User: The target is a CdiI immunity protein domain-containing protein from Bacillota.

Target sequence: MKEIINENQLINLRYFFECYFNVSANYSELDMIVTEYKENESKEYIEGLKSEIELILKINDIELMNNFIKKYAMRNMKYNKIIELLHHIKNNI

Starting binder: GDEGLFAEMLDMLRDIVYNGPGAEIPLEEEVLEDIYEAIAANLLKLYRDFVAEMEAAKGQMSEAEVEEAVEQLRPKARRLAQVNVALFRRNQ

Predicted complex (target, then binder):
Amino acid sequence: MKEIINENQLINLRYFFECYFNVSANYSELDMIVTEYKENESKEYIEGLKSEIELILKINDIELMNNFIKKYAMRNMKYNKIIELLHHIKNNI
Amino acid sequence: GDEGLFAEMLDMLRDIVYNGPGAEIPLEEEVLEDIYEAIAANLLKLYRDFVAEMEAAKGQMSEAEVEEAVEQLRPKARRLAQVNVALFRRNQ
């Protein structure tokens, strides 16, 4: 039985993209962006973000991932780059 | 009103750009306007998404729920502005 996920379960990831990794952000700035997030957000939000990244990676719904990134990070990304991005965020927050 | 909320967000952004953290280091007016305009576009996106969500939920939300949604948007808009101003200034 395939698990189903919806955007309401990814509110912390949406917040991260909307505020920290949006249309003006560069990949070269990702380390700086993650550091800023870690320094300015509560531990509760950080743990929520980690949990949500684990969930979206576990479900691995490519269409959901593509749509979520396009909508909230305002970019088109190849699958492998989305996976790299999510792991980078999780490992550094 | 809705037009008032976005105007409020833009006023807040302008204050952060000109008077917020990092403002003690002077930048050319043209650079400050570029920072403002880039981040204003992000705020417009955030606002348009909010309006679209409110329209989608029309008739399904009480006045108290709408007010709460607006109050949740304000700190998000402020965080967006603060973070992006800081990042832009670091890249100058």

All structures and effects on binding here are computed predictions, not measurements.

The first variant is D49->K, in binder helix 2, where the aspartate sits near the like charge of target E18. How does it fare?

Expert: It ranks far worse, so the start remains the incumbent, the design to beat. No reliable bound arrangement emerges. Lysine might be expected to relieve repulsion from target E18, so the contacts do not explain this result.

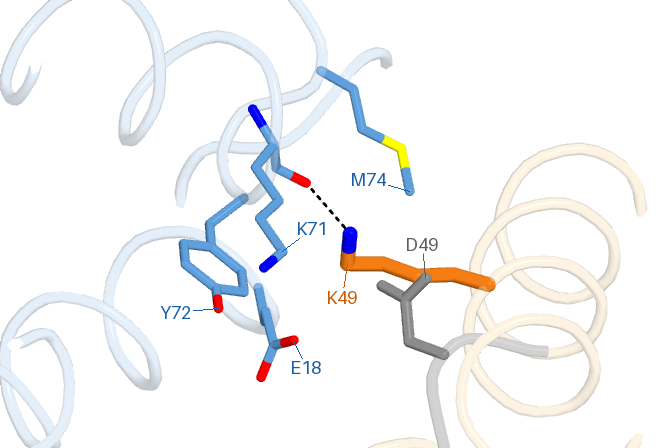
D49->K near target E18, K71, Y72 and M74, with the old side chain gray, the new one orange and target residues blue. Only one of the repeated predictions is pictured each time, with dashes for its possible hydrogen bonds; the text counts only contacts that most of the models share.

User: Binder E53, on the same helix, forms a salt bridge with target R14. What about E53->R?

Expert: That is a large predicted loss, and the binder's placement becomes uncertain. Reversing the charge probably turns an attraction into a repulsion.

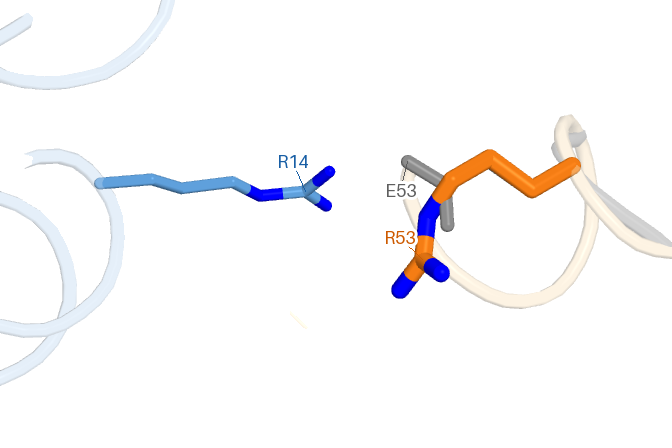
E53->R overlaid on the incumbent's pose, beside target R14.

User: And E53->N, putting a neutral amide opposite target R14?

Expert: It is also far inferior by the score, with no dependable pose. Since both neutral and positive replacements suffer, the salt bridge itself seems to matter.

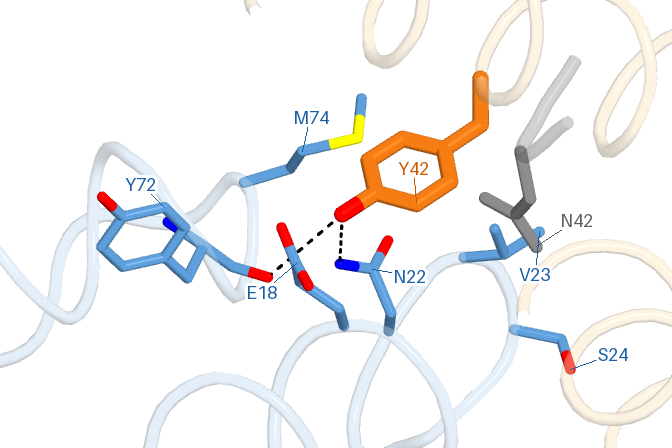
N42->Y near target E18, N22, V23, S24, Y72 and M74.

User: Binder N42, in helix 2, hydrogen-bonds to target N22. How does N42->Y, which comes between those two E53 variants in the series, compare with the incumbent?

Expert: It is predicted to bind far worse, and its contacts cannot be assigned. Tyrosine may be too large for this spot. Like E53->N after it, the replacement is dropped.

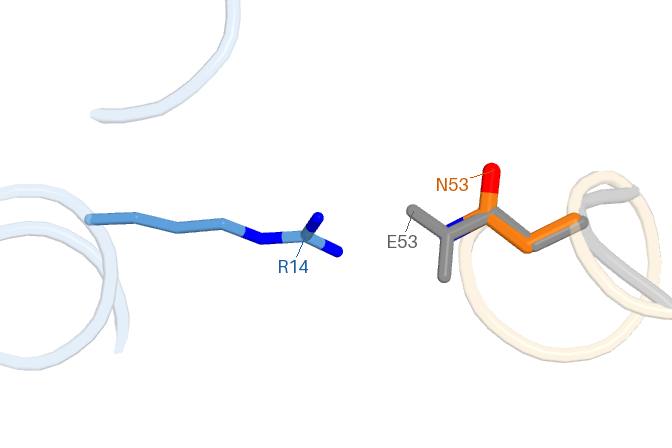
E53->N overlaid on the incumbent's pose, beside target R14.

User: In binder helix 3, V83 rests against target Y20. What does V83->M do?

Expert: It ranks better and becomes the incumbent. Methionine keeps target Y20 and also reaches M32, I33 and E36, suggesting that its longer, flexible chain fills a largely nonpolar patch. Nearby, binder N84 gains packing against target S24 but loses a hydrogen bond to the target's C19 backbone, and binder L87 picks up target A25.

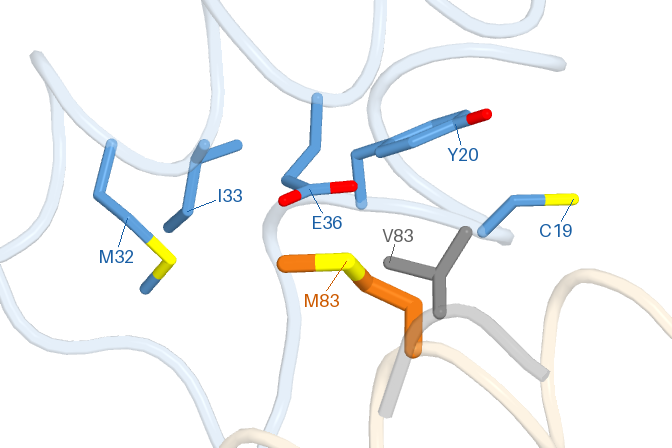
V83->M among target C19, Y20, M32, I33 and E36.

User: Next, N84->L comes with L87->Y, both in helix 3. The asparagine hydrogen-bonds to target S24, and the leucine touches target A25, E29 and I33. What happens?

Expert: The pair ranks far worse, leaving no trustworthy picture of the complex. A lost hydrogen bond or crowding by tyrosine could be responsible, but neither replacement is tried alone.

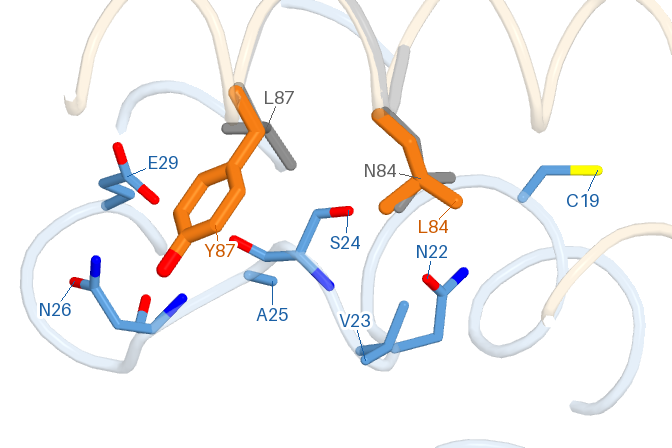
N84->L and L87->Y overlaid on the incumbent's pose, near target N22, S24, A25 and E29.

User: How about D49->E with K76->E? Binder D49 lies near target E18. Binder K76, in helix 3, forms a salt bridge with that glutamate, touches target Y15 and sits near the positive target R14.

Expert: The predicted loss is large, and the binder finds no convincing position. Two acidic side chains may repel target E18 with no lysine to offset them, though their separate effects are unknown.

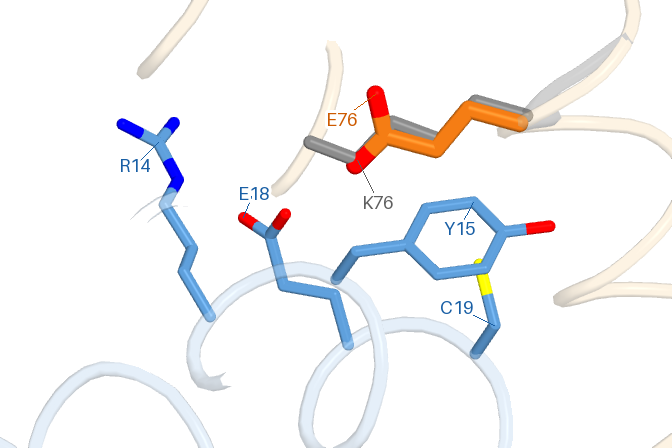
K76->E overlaid on the incumbent's pose, near target R14, Y15, E18 and C19.

User: Binder R79, in helix 3, lies against target C19, Y20 and N40 and forms a salt bridge with E41. What follows from R79->K?

Expert: It is inferior by the score, so arginine stays. Lysine retains target C19 and Y20 but loses N40 and E41. Positive charge alone appears insufficient without arginine's reach and broad guanidinium group.

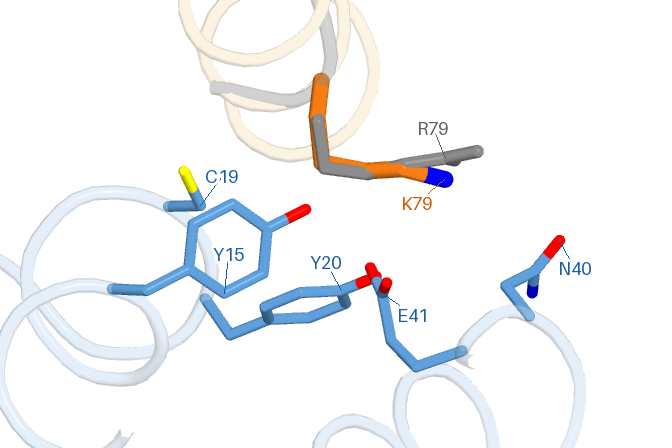
R79->K among target Y15, C19, Y20, N40 and E41.

User: What if N42->E replaces the asparagine facing target N22?

Expert: The variant is predicted to bind far worse, with no clear docking arrangement. An added negative charge near target E18 is a plausible cause.

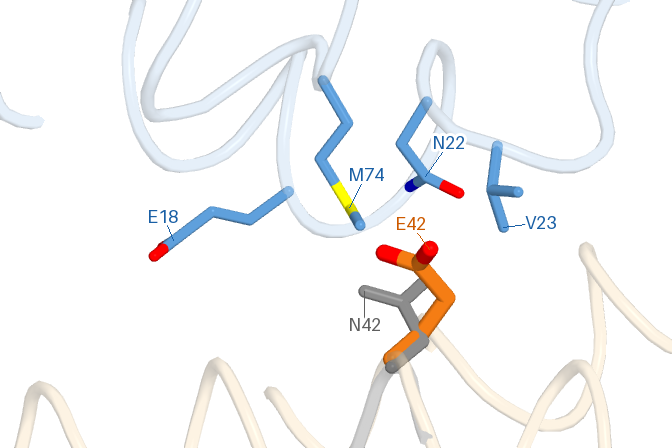
N42->E overlaid on the incumbent's pose, near target E18, N22, V23 and M74.

User: K76->A shortens the side chain that meets target Y15 and E18 and sits near R14. How does it rank?

Expert: Far worse, and its interface is uncertain. Any relief of repulsion from target R14 is probably outweighed by losing the salt bridge and packing.

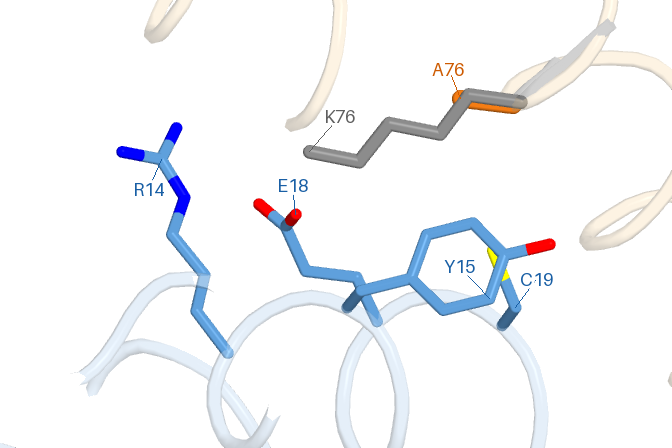
K76->A overlaid on the incumbent's pose, near target R14, Y15, E18 and C19.

User: Binder K45, in helix 2, hydrogen-bonds to the backbone of target K71 and leans on target M74. What about K45->Q?

Expert: It brings a large predicted loss. Glutamine makes no lasting contact with the target, perhaps because the shorter, neutral side chain cannot hold the backbone as lysine's amino group does.

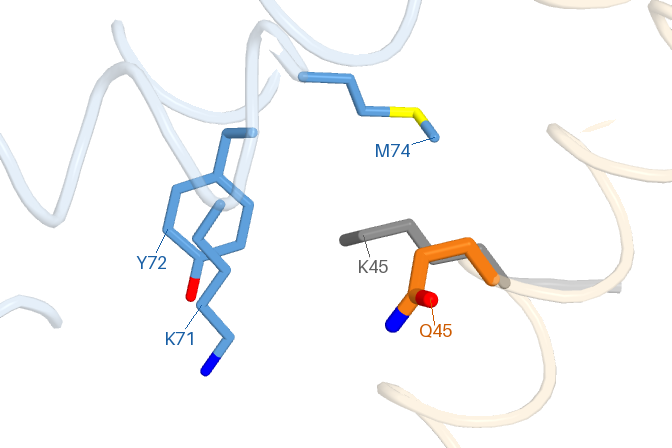
K45->Q near target K71, Y72 and M74.

User: Binder L80, in helix 3, touches target E18 and C19. How does L80->A fare?

Expert: It is superior by the score and joins M83 in the incumbent. Alanine touches only target C19. Binder L46 now meets target E18, binder M83 trades target M32 for C19, and binder N84 gains a backbone hydrogen bond to target S24, while binder F88 loses its contact with that serine. A smaller side chain may let the helices settle more comfortably against the target.

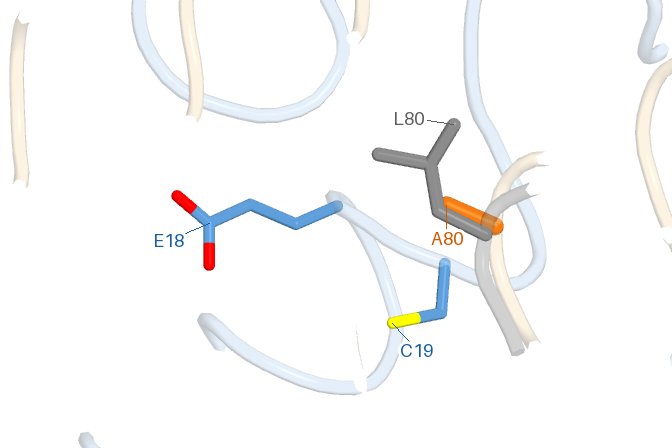
L80->A beside target E18 and C19.

User: Near the end of helix 3, binder N91 hydrogen-bonds to target E29. What does N91->R give?

Expert: A predicted gain, which is carried forward. Arginine forms a salt bridge with target E29 and a hydrogen bond to the target's S24 backbone, so both charge and length probably help. Binder K76 gains target C19, while binder M83 loses it. Binder N42 loses target V23, and binder N84 gives up its new backbone hydrogen bond.

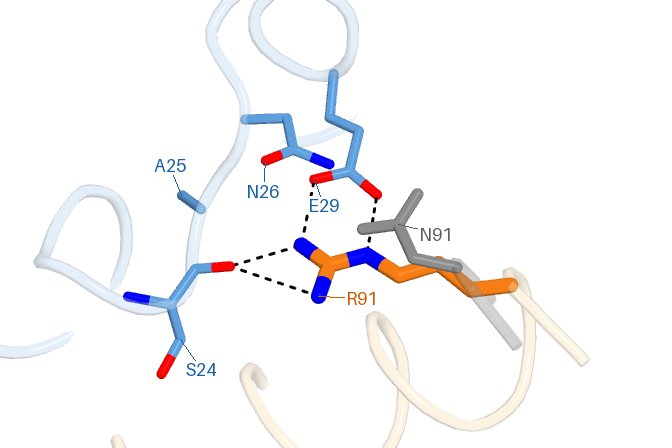
N91->R near target S24, A25, N26 and E29.

User: Now V66->Q comes with K76->L, both in helix 3. The valine has no consistent target contact, while the lysine touches target Y15 and C19 and pairs with E18. What is the result?

Expert: The variant ranks far worse and cannot be placed reliably. The missing salt bridge is the likelier cause, although this pair alone cannot establish that.

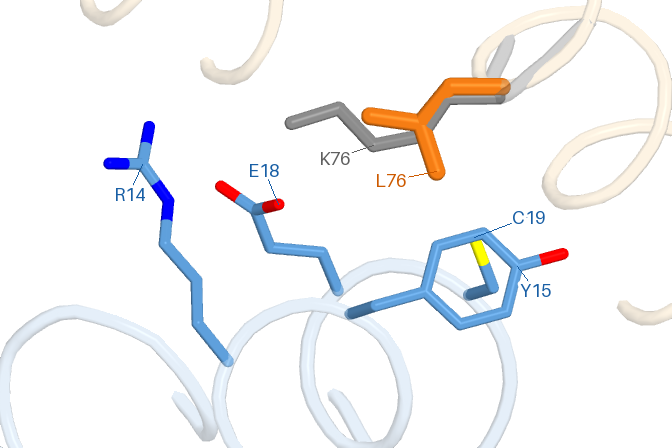
K76->L overlaid on the incumbent's pose, near target R14, Y15, E18 and C19.

User: And K76->L alone, at that same contact with target E18?

Expert: It too is far inferior by the score, with no settled pose, so this replacement suffices for the loss. Leucine offers nonpolar packing but presumably cannot make up for the charge.

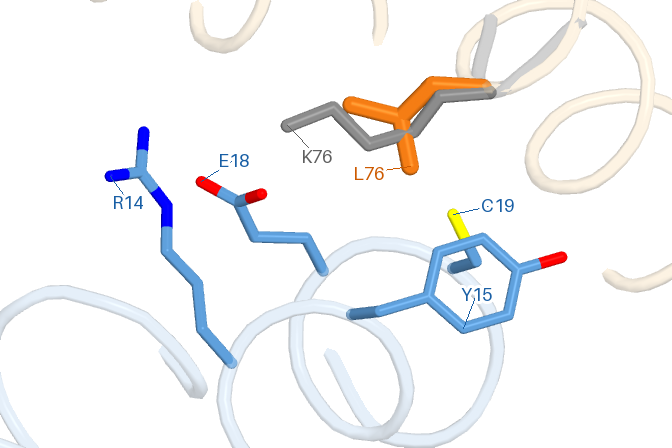
K76->L near target R14, Y15, E18 and C19.

User: What about L46->H with K76->Y? Binder L46, in helix 2, rests against target E18, the lysine's salt-bridge partner.

Expert: They are predicted to bind far worse, and the contacts are unresolved. Histidine's share is unknown, but the result fits the large losses in every other variant lacking binder K76.

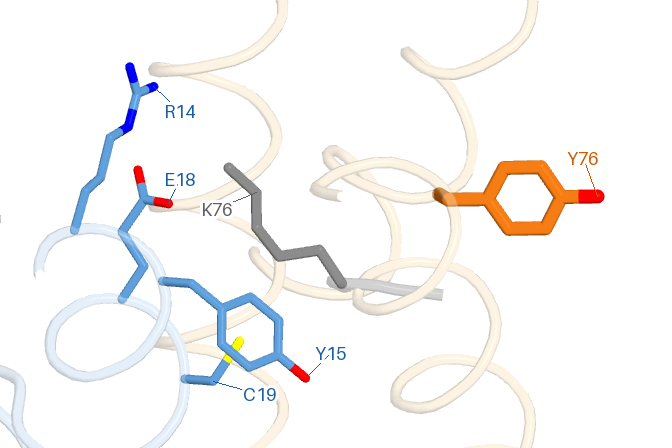
K76->Y overlaid on the incumbent's pose, near target R14, Y15, E18 and C19.

User: Binder N42 now only grazes target E18, N22 and M74, and binder A86, in helix 3, has no persistent target contact. How do N42->H and A86->S fare together?

Expert: They rank better, and both enter the incumbent. Histidine hydrogen-bonds to the backbone of target E18 and nestles against target N22 and V23, while binder N84 gains a hydrogen bond to target N22. The serine, like the alanine, has no regular target partner. A compact polar ring may suit position 42 better than bulky tyrosine or acidic glutamate, but no variant isolates its contribution.

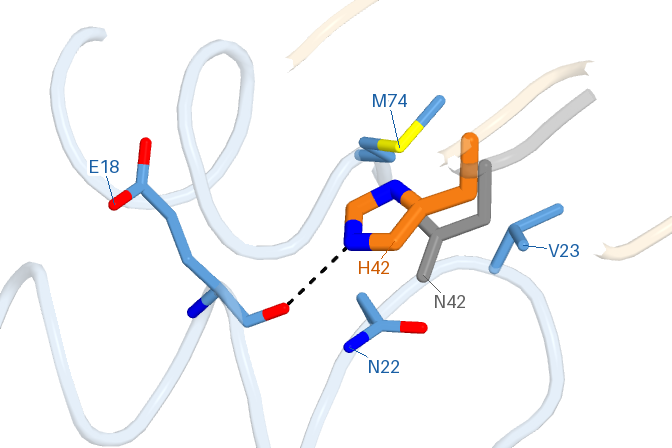
N42->H among target E18, N22, V23 and M74.

User: Which design is best overall, and what does this target want from a binder?

Expert: The incumbent, carrying N42->H, L80->A, V83->M, A86->S and N91->R, ranks far better than the start and has a confidently predicted interface.

Its sequence is: GDEGLFAEMLDMLRDIVYNGPGAEIPLEEEVLEDIYEAIAAHLLKLYRDFVAEMEAAKGQMSEAEVEEAVEQLRPKARRAAQMNVSLFRRRQ

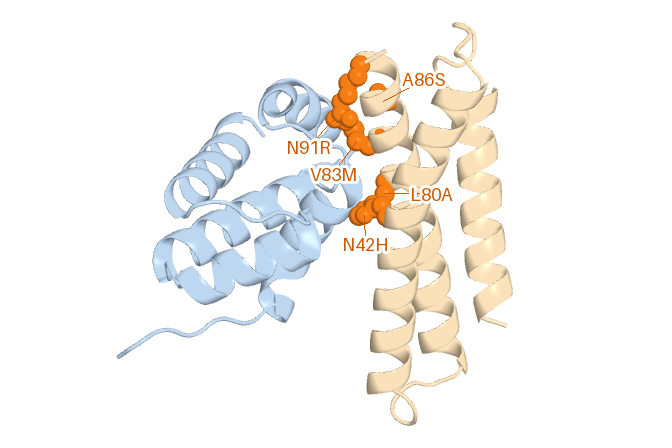
The final complex, with the target pale blue, the binder pale orange and side chains that differ from the start as orange spheres.

The predictions favor an interface on binder helices 2 and 3 with well-matched charges: binder E53, K76, R79, R90 and R91 pair with target R14, E18, E41, E36 and E29, respectively. Binder K45 supplies a long donor for the target's K71 backbone.

For packing, they favor a small alanine at binder position 80 against target C19 and a flexible methionine at 83 across target Y20, M32 and I33, supported by binder L46, L87 and F88. Polar H42 and N84 on the binder engage the target loop around N22.

They disfavor removing the charges at binder positions 45, 53 and 76, shortening R79 to lysine, placing tyrosine or glutamate at 42, and combining N84->L with L87->Y. They also favor keeping binder D49 over lysine, despite the like charge on nearby target E18.